# A nanobody on the surface of a STAS/SEC14 protein

The surface this nanobody covers is a patch of helices and loops on a STAS/SEC14 domain-containing protein from Brevundimonas. All structures and binding outcomes here are computed, and none comes from an experiment.

Target sequence: MSDAPLPSGISDAPTAIRRLPGPRPDLLIFEVDARIHTADMAWMGATVSQAMEAFDRIDILLLIRRFEGATPGALFEPTALKAEAASILGVRRYVVVGAPAWAEAAITLGGWLSPVESQTFDAAEEIQARAWIDRP

Starting nanobody: DVQLQESGGGLVQAGGSLRLSCAASGSDSGFVAMGWWRQAPGKEREFVARIALFGGTALADSVKGRFTISIDSAENTLALQMNRLKPEDTAVYYCFAVNERSYWGQGTQVTVSS

A model of the two together, with the target as the first chain:
């Protein structure tokens, strides 16, 4: 149990997922570089939900640096699942960079998020991915 | 090393319900997806339901509205709630989990009688 309640917001960034600075506030850039635990997904879900409350539509760029999957608890984390359900109306574009081939189909937002424009890119194609998500 | 064990199968009357569980054992394993497949006698194994990291849940058309995939309060126990069961749902149900390898359970028999 953490002793650090966080009303000021940013001091308890999760270990597997971090948010990177981006060129605009309605583009959320996340970096993944470890096995994803329940707390990582809860934090990401809350972050996405807050952004969807602040903006009409948002974009999400997911940068996979090291992919070791997620614990079963993380897959079913309820804050993240709620954010994913809301994404059909609140997310415009979703881009994944660097997912291993075996993970790509599972990592992309599936058919119930069909209005969301999504694309995958190889790790070497990060520049192309950033251009794609910023296209008019 | 990951091991998957299904439970909760059995015989049920048409219209009834069953809840399958899948316990995952093995420390340090991460997954990108978990779910359920089934195999009826003489037929190929068929997709039933899955949850995927960043991809939410998906169910086969034949079970939508009747089956729900979830996790029990223990983080390592995947569940499949099966309602309004039909004789066509009779099959061996397999739990699966995926990372760079695929893992399958031994299967649990579900038999739905008329």

Each step edits the current lead, initially the starting nanobody, and only improvements are carried forward.

## CDR1 and CDR2 at the centre

The first step is G30D+L53K+F54L. Binder G30 grazes the target loop around A70, while binder L53 and F54 both rest on target I36 and M41. The edits are predicted to diminish binding sharply, leaving no reliable pose. Burying a lysine among nonpolar side chains is one plausible cost.

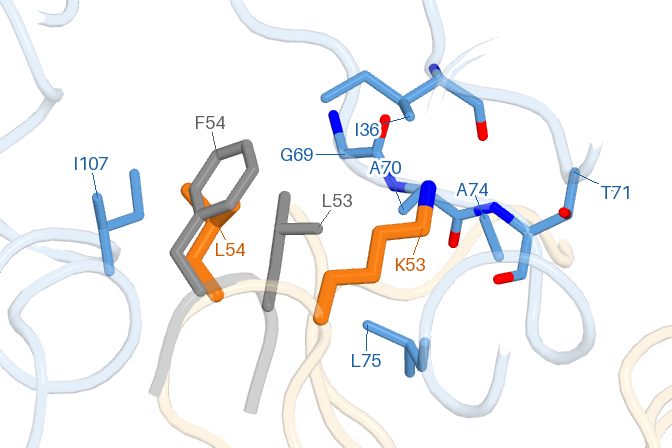
F54L and L53K are overlaid on the earlier pose near target I36, A70 and L75, with old side chains gray, new ones orange and target residues blue. Only one of the repeated predictions is pictured each time, with dashes for its possible hydrogen bonds; a bond that most other predictions lack is treated as absent in the text.

V32W+M34Q changes a valine seated among target F67, W102 and I107 and a methionine against target P72 and L75. Predicted binding is greatly diminished, and the complex cannot be modelled with confidence. Tryptophan may be too bulky here, and glutamine too polar.

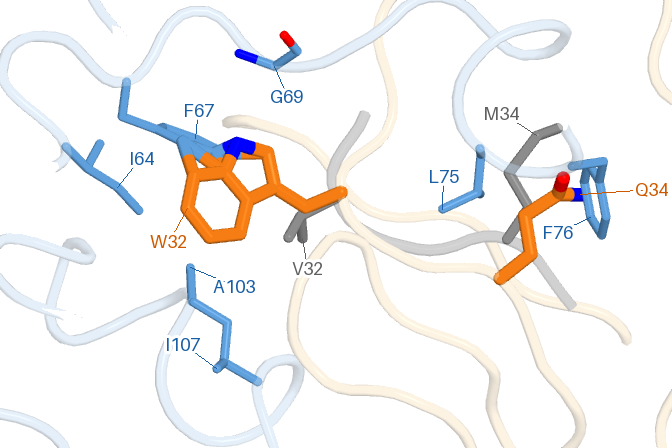
V32W and M34Q appear with target F67, L75 and I107.

In F54V+T57D+E100L, the old phenylalanine reaches a target pocket lined by I36, M41, M44 and L62, the threonine has no lasting partner, and the glutamate lies against target W102. The step is predicted to diminish binding severely. No dependable pose emerges, perhaps because valine cannot fill the ring's space.

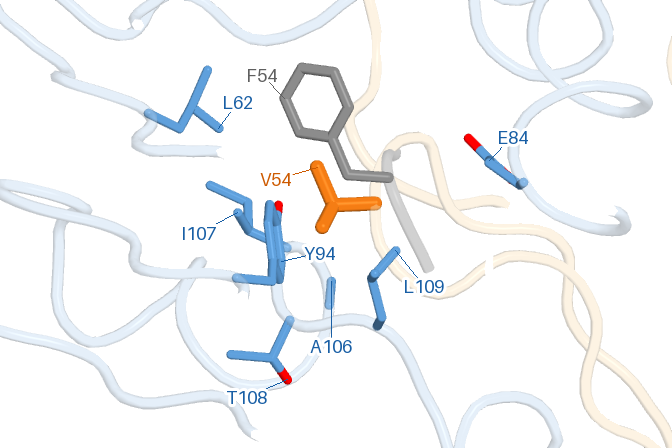
F54V is overlaid on the earlier pose near target L62, Y94 and I107.

F31N+V32T alters binder F31, which touches target P72 and shares a backbone hydrogen bond with target A70, and the valine beside target W102. Modelled binding diminishes steeply, and the nanobody's placement becomes uncertain. Threonine matches valine in shape, but its hydroxyl may be costly to bury.

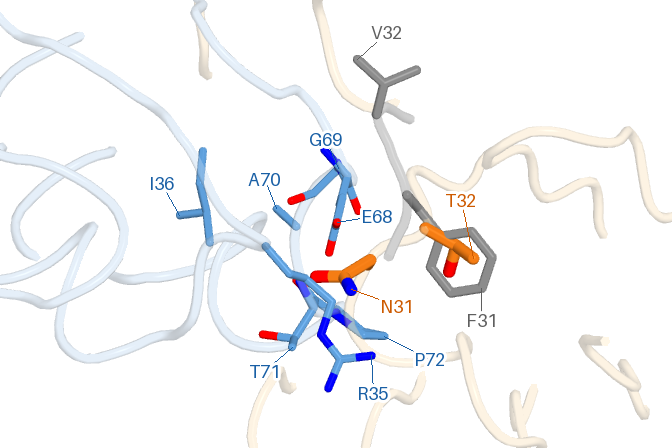
F31N and V32T are overlaid on the earlier pose beside target A70 and P72.

F31P+A33V replaces the same phenylalanine, along with an alanine that only brushes target L75. The pair is predicted to boost binding greatly and becomes the current lead.

The pose shifts: binder P31 settles on target L75 and F76, and binder V33 on target A106 and I107. The backbone bond to target A70 passes to binder G30, and framework W37 meets target L109. Proline may restrain CDR1 in a useful shape while valine adds nonpolar surface, though their contributions cannot be separated.

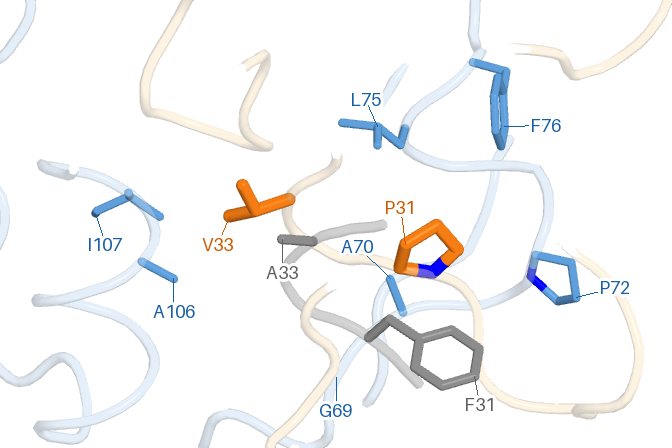
F31P and A33V are shown with target L75, F76, A106 and I107.

## The loop flanks and their neighbours

D28F+G30K involves two hydrogen-bonding backbones, those of binder D28 with target R35 and binder G30 with target A70. The edits are expected to diminish binding heavily, and they yield no trustworthy pose. The loop may need glycine's small size or flexibility.

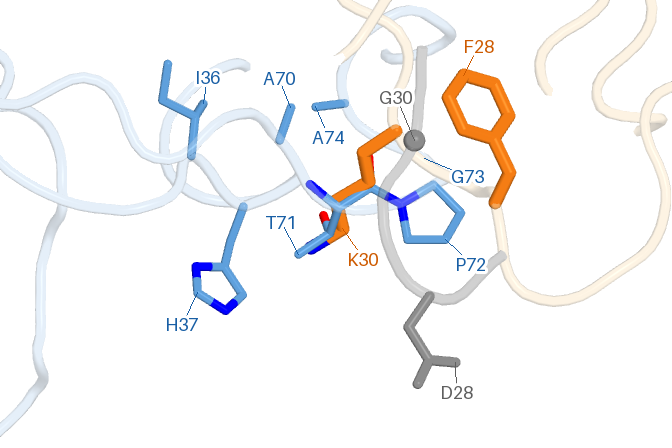
D28F and G30K are overlaid on the earlier pose near target I36, A70 and P72.

Next, P31L+G55D exchanges the proline on target L75 and F76 and a glycine skimming target E84, I107 and L113. Computed binding is much diminished, with no convincing placement. Leucine could loosen CDR1, and aspartate could be crowded or repelled by target E84.

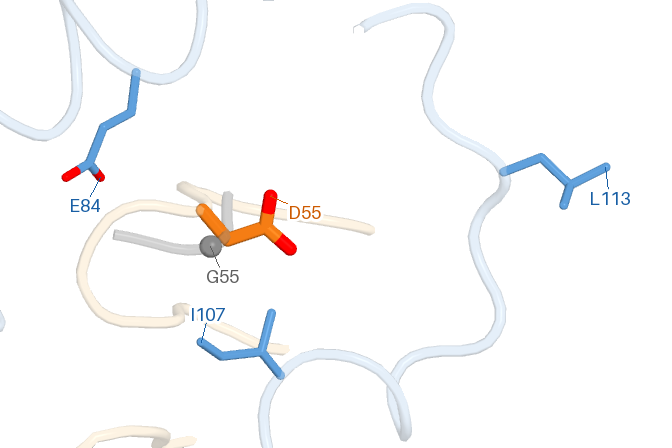
G55D is drawn with target E84, I107 and L113.

S29Q+I51L+E100I spans all three CDRs. Binder S29 lightly touches target R35 and A70, binder I51 now only grazes target L75, L81 and E84, and binder E100 leans on target W102. This step is predicted to boost binding, and its edits join the current lead.

Binder Q29 hydrogen-bonds to the backbone of target E68, binder L51 fits against target L75 and L81, and binder I100 keeps the tryptophan contact. Longer reach, better-placed branching and a nonpolar partner for the ring may each help.

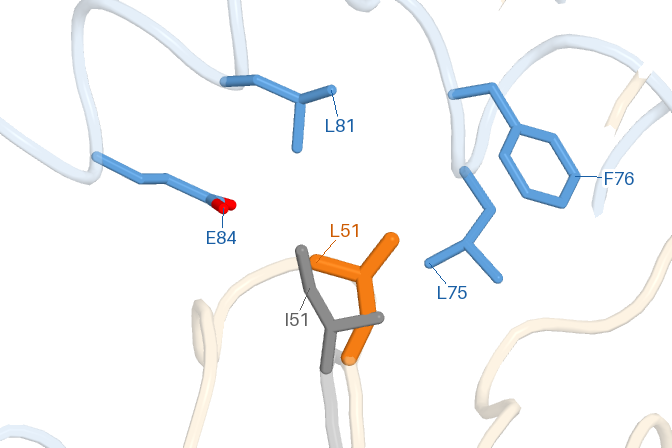
I51L appears among target L75, F76, L81 and E84.

G30A+L53G adds a methyl to the glycine paired with target A70 and removes the side chain lying on target M41, F67 and L75. In the prediction, binding diminishes drastically and no pose is secure. Lost hydrophobic packing, a strained CDR1 or both could be responsible.

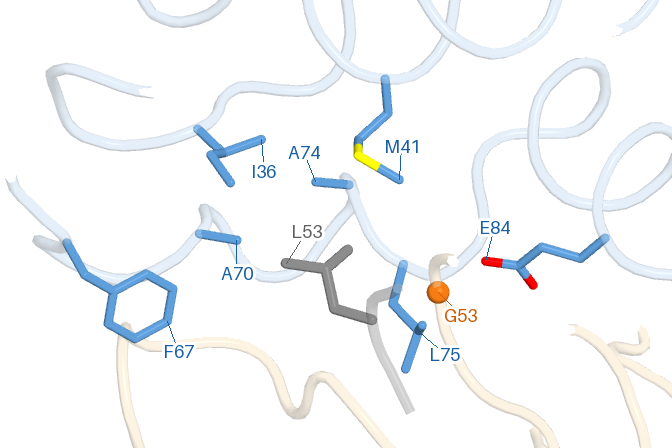
L53G is shown with target M41, F67 and L75.

## CDR2 between the pocket and the target loop around L109

In S27N+R50E+G56K, binder S27 and G56 make only glancing contact with target P72 and E84, respectively. Binder R50 hydrogen-bonds to the target backbone at I107, L109 and G111. The combination is predicted to diminish binding strongly.

Binder E50 bonds to the backbone of target A106 instead, and binder K56 reaches target S118, but framework contacts with target L109 and G110 are lost. Arginine can donate hydrogen bonds to several carbonyls at once, a role glutamate probably cannot fill.

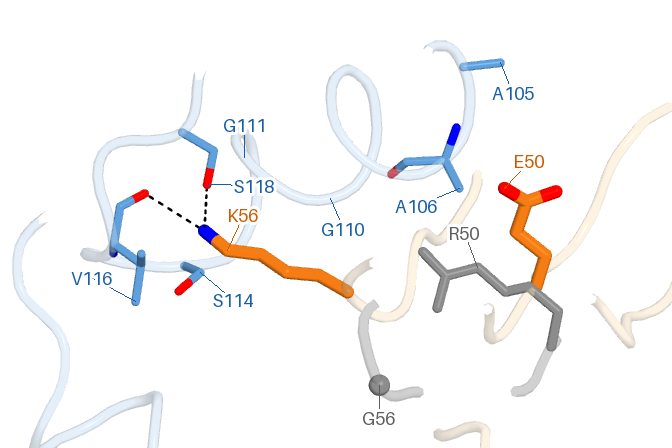
R50E and G56K are drawn with target A106, G110 and S118.

L53W+F54L enlarges the leucine on target M41, F67 and L75 and shrinks the pocket phenylalanine, whose backbone bonds to target Y94 and W112. Binding is predicted to diminish greatly. Binder W53 takes over target I36, while binder L54 keeps target M44 and L62 but trades those bonds for one to target E84. A neighbouring ring apparently cannot replace the original.

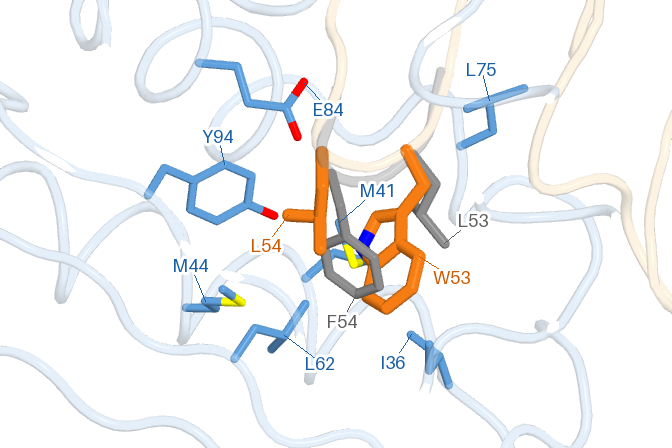
L53W and F54L are shown with target I36, M41, M44 and L62.

L51I+A58K reverts the leucine on target L75 and L81 and lengthens an alanine resting on target G110. Predicted binding diminishes by a wide margin. Both new residues make only faint contact, and binder R50 loses its bonds to target I107 and L109, suggesting that lysine may push this loop away.

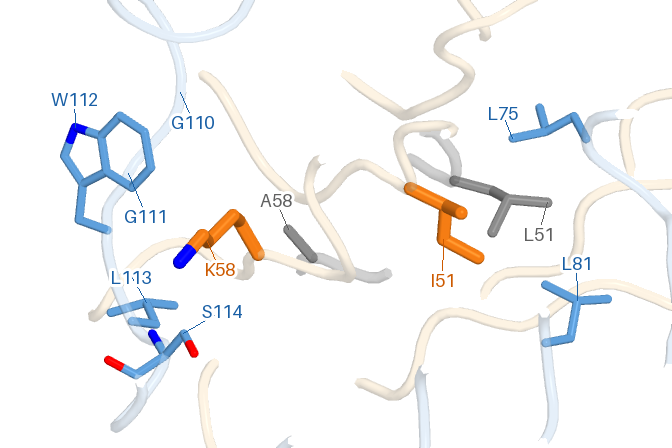
L51I and A58K appear with target L75, L81, G110 and L113.

## The CDR2 tip

F54Y+G55S adds hydroxyl groups where binder F54 occupies the pocket and binder G55 brushes target I107 and W112. The step is predicted to diminish binding sharply.

Binder Y54 stays in the pocket but loses target I17 and the bond to target W112, although binder S55 bonds to the backbone of target I107. A buried tyrosine hydroxyl or a distorted turn may outweigh that gain.

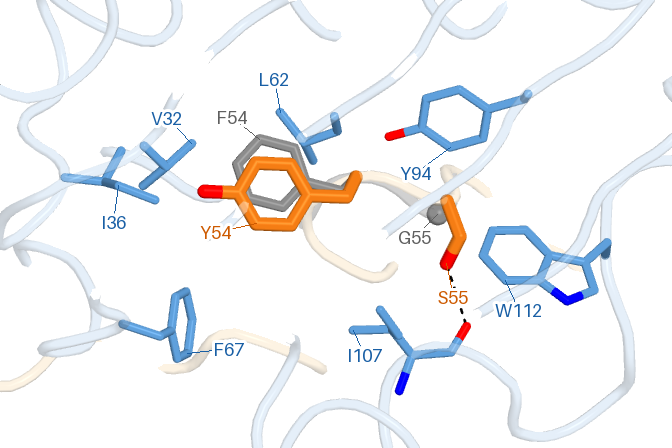
F54Y and G55S are shown with target L62, Y94, I107 and W112.

L53I+G55D changes the leucine on target M41, F67 and L75 and the glycine near target E84. Modelled binding diminishes. Binder I53 touches target I36 and M41 but leaves target F67 and L75, and binder D55 lies against target I107. Altered branching and a charge beside nonpolar surface are plausible penalties.

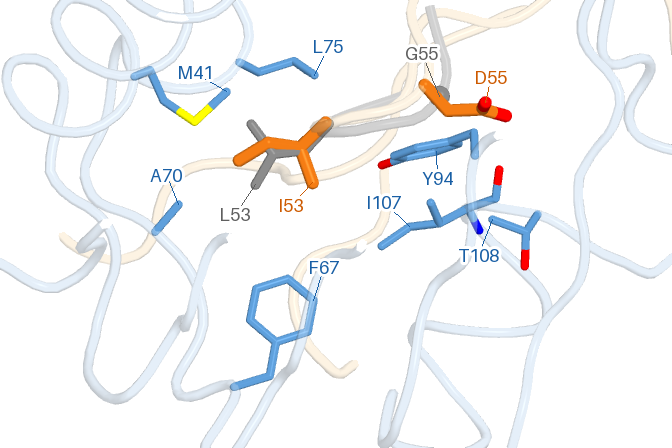
L53I and G55D appear with target M41, F67, L75 and I107.

R50A+F54W+F96V enlarges the pocket ring and shortens two binder side chains touching target L109. Together they are predicted to diminish binding. Binder W54 reaches further, to target V32, I64 and F67, but binder A50 and V96 find no stable partners. Losing hold of the target loop around L109 probably outweighs the added packing.

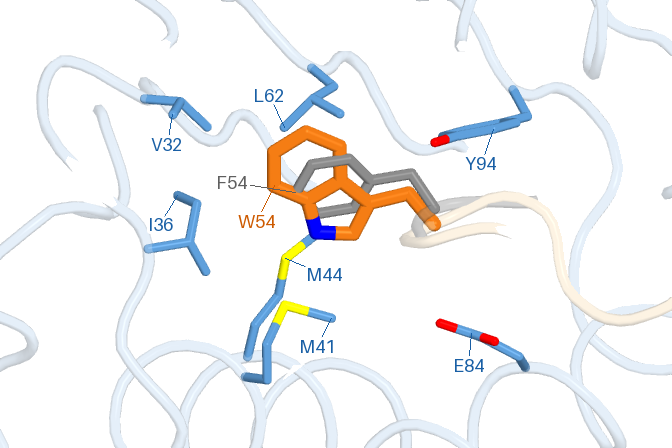
F54W is drawn with target V32, I36, M41, M44 and L62.

## What this target wants

The best design carries S29Q+F31P+A33V+I51L+E100I. Its interface is confidently modelled, and its predicted binding is far better than the starting nanobody's.

Final nanobody: DVQLQESGGGLVQAGGSLRLSCAASGSDQGPVVMGWWRQAPGKEREFVARLALFGGTALADSVKGRFTISIDSAENTLALQMNRLKPEDTAVYYCFAVNIRSYWGQGTQVTVSS

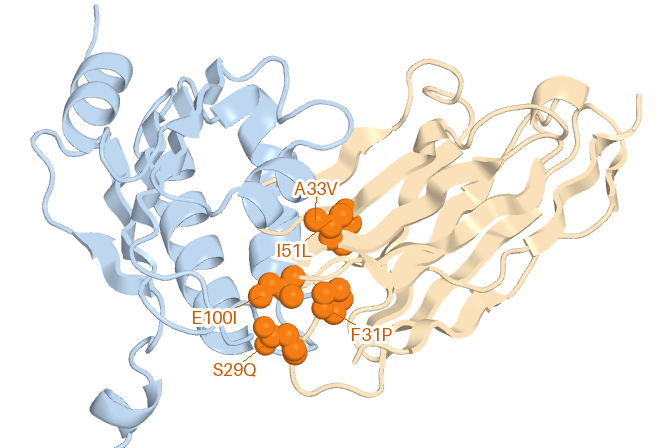
The final complex shows the target pale blue, the binder pale orange and the changed side chains as orange spheres.

The predictions favor a hydrophobic core: binder F54 in the pocket, leucines at 51 and 53 against target L75, and compact P31, V32 and V33 in CDR1, with nonpolar M34 and I100 alongside. At the edges, they favor binder Q29, G30 and R50 hydrogen-bonding to target backbone, and small residues at binder positions 30, 55 and 58.

They disfavor polar groups in the core, resizing binder L53 or F54, and replacing the arginine. Because every step combines edits, these single-position preferences remain inferences.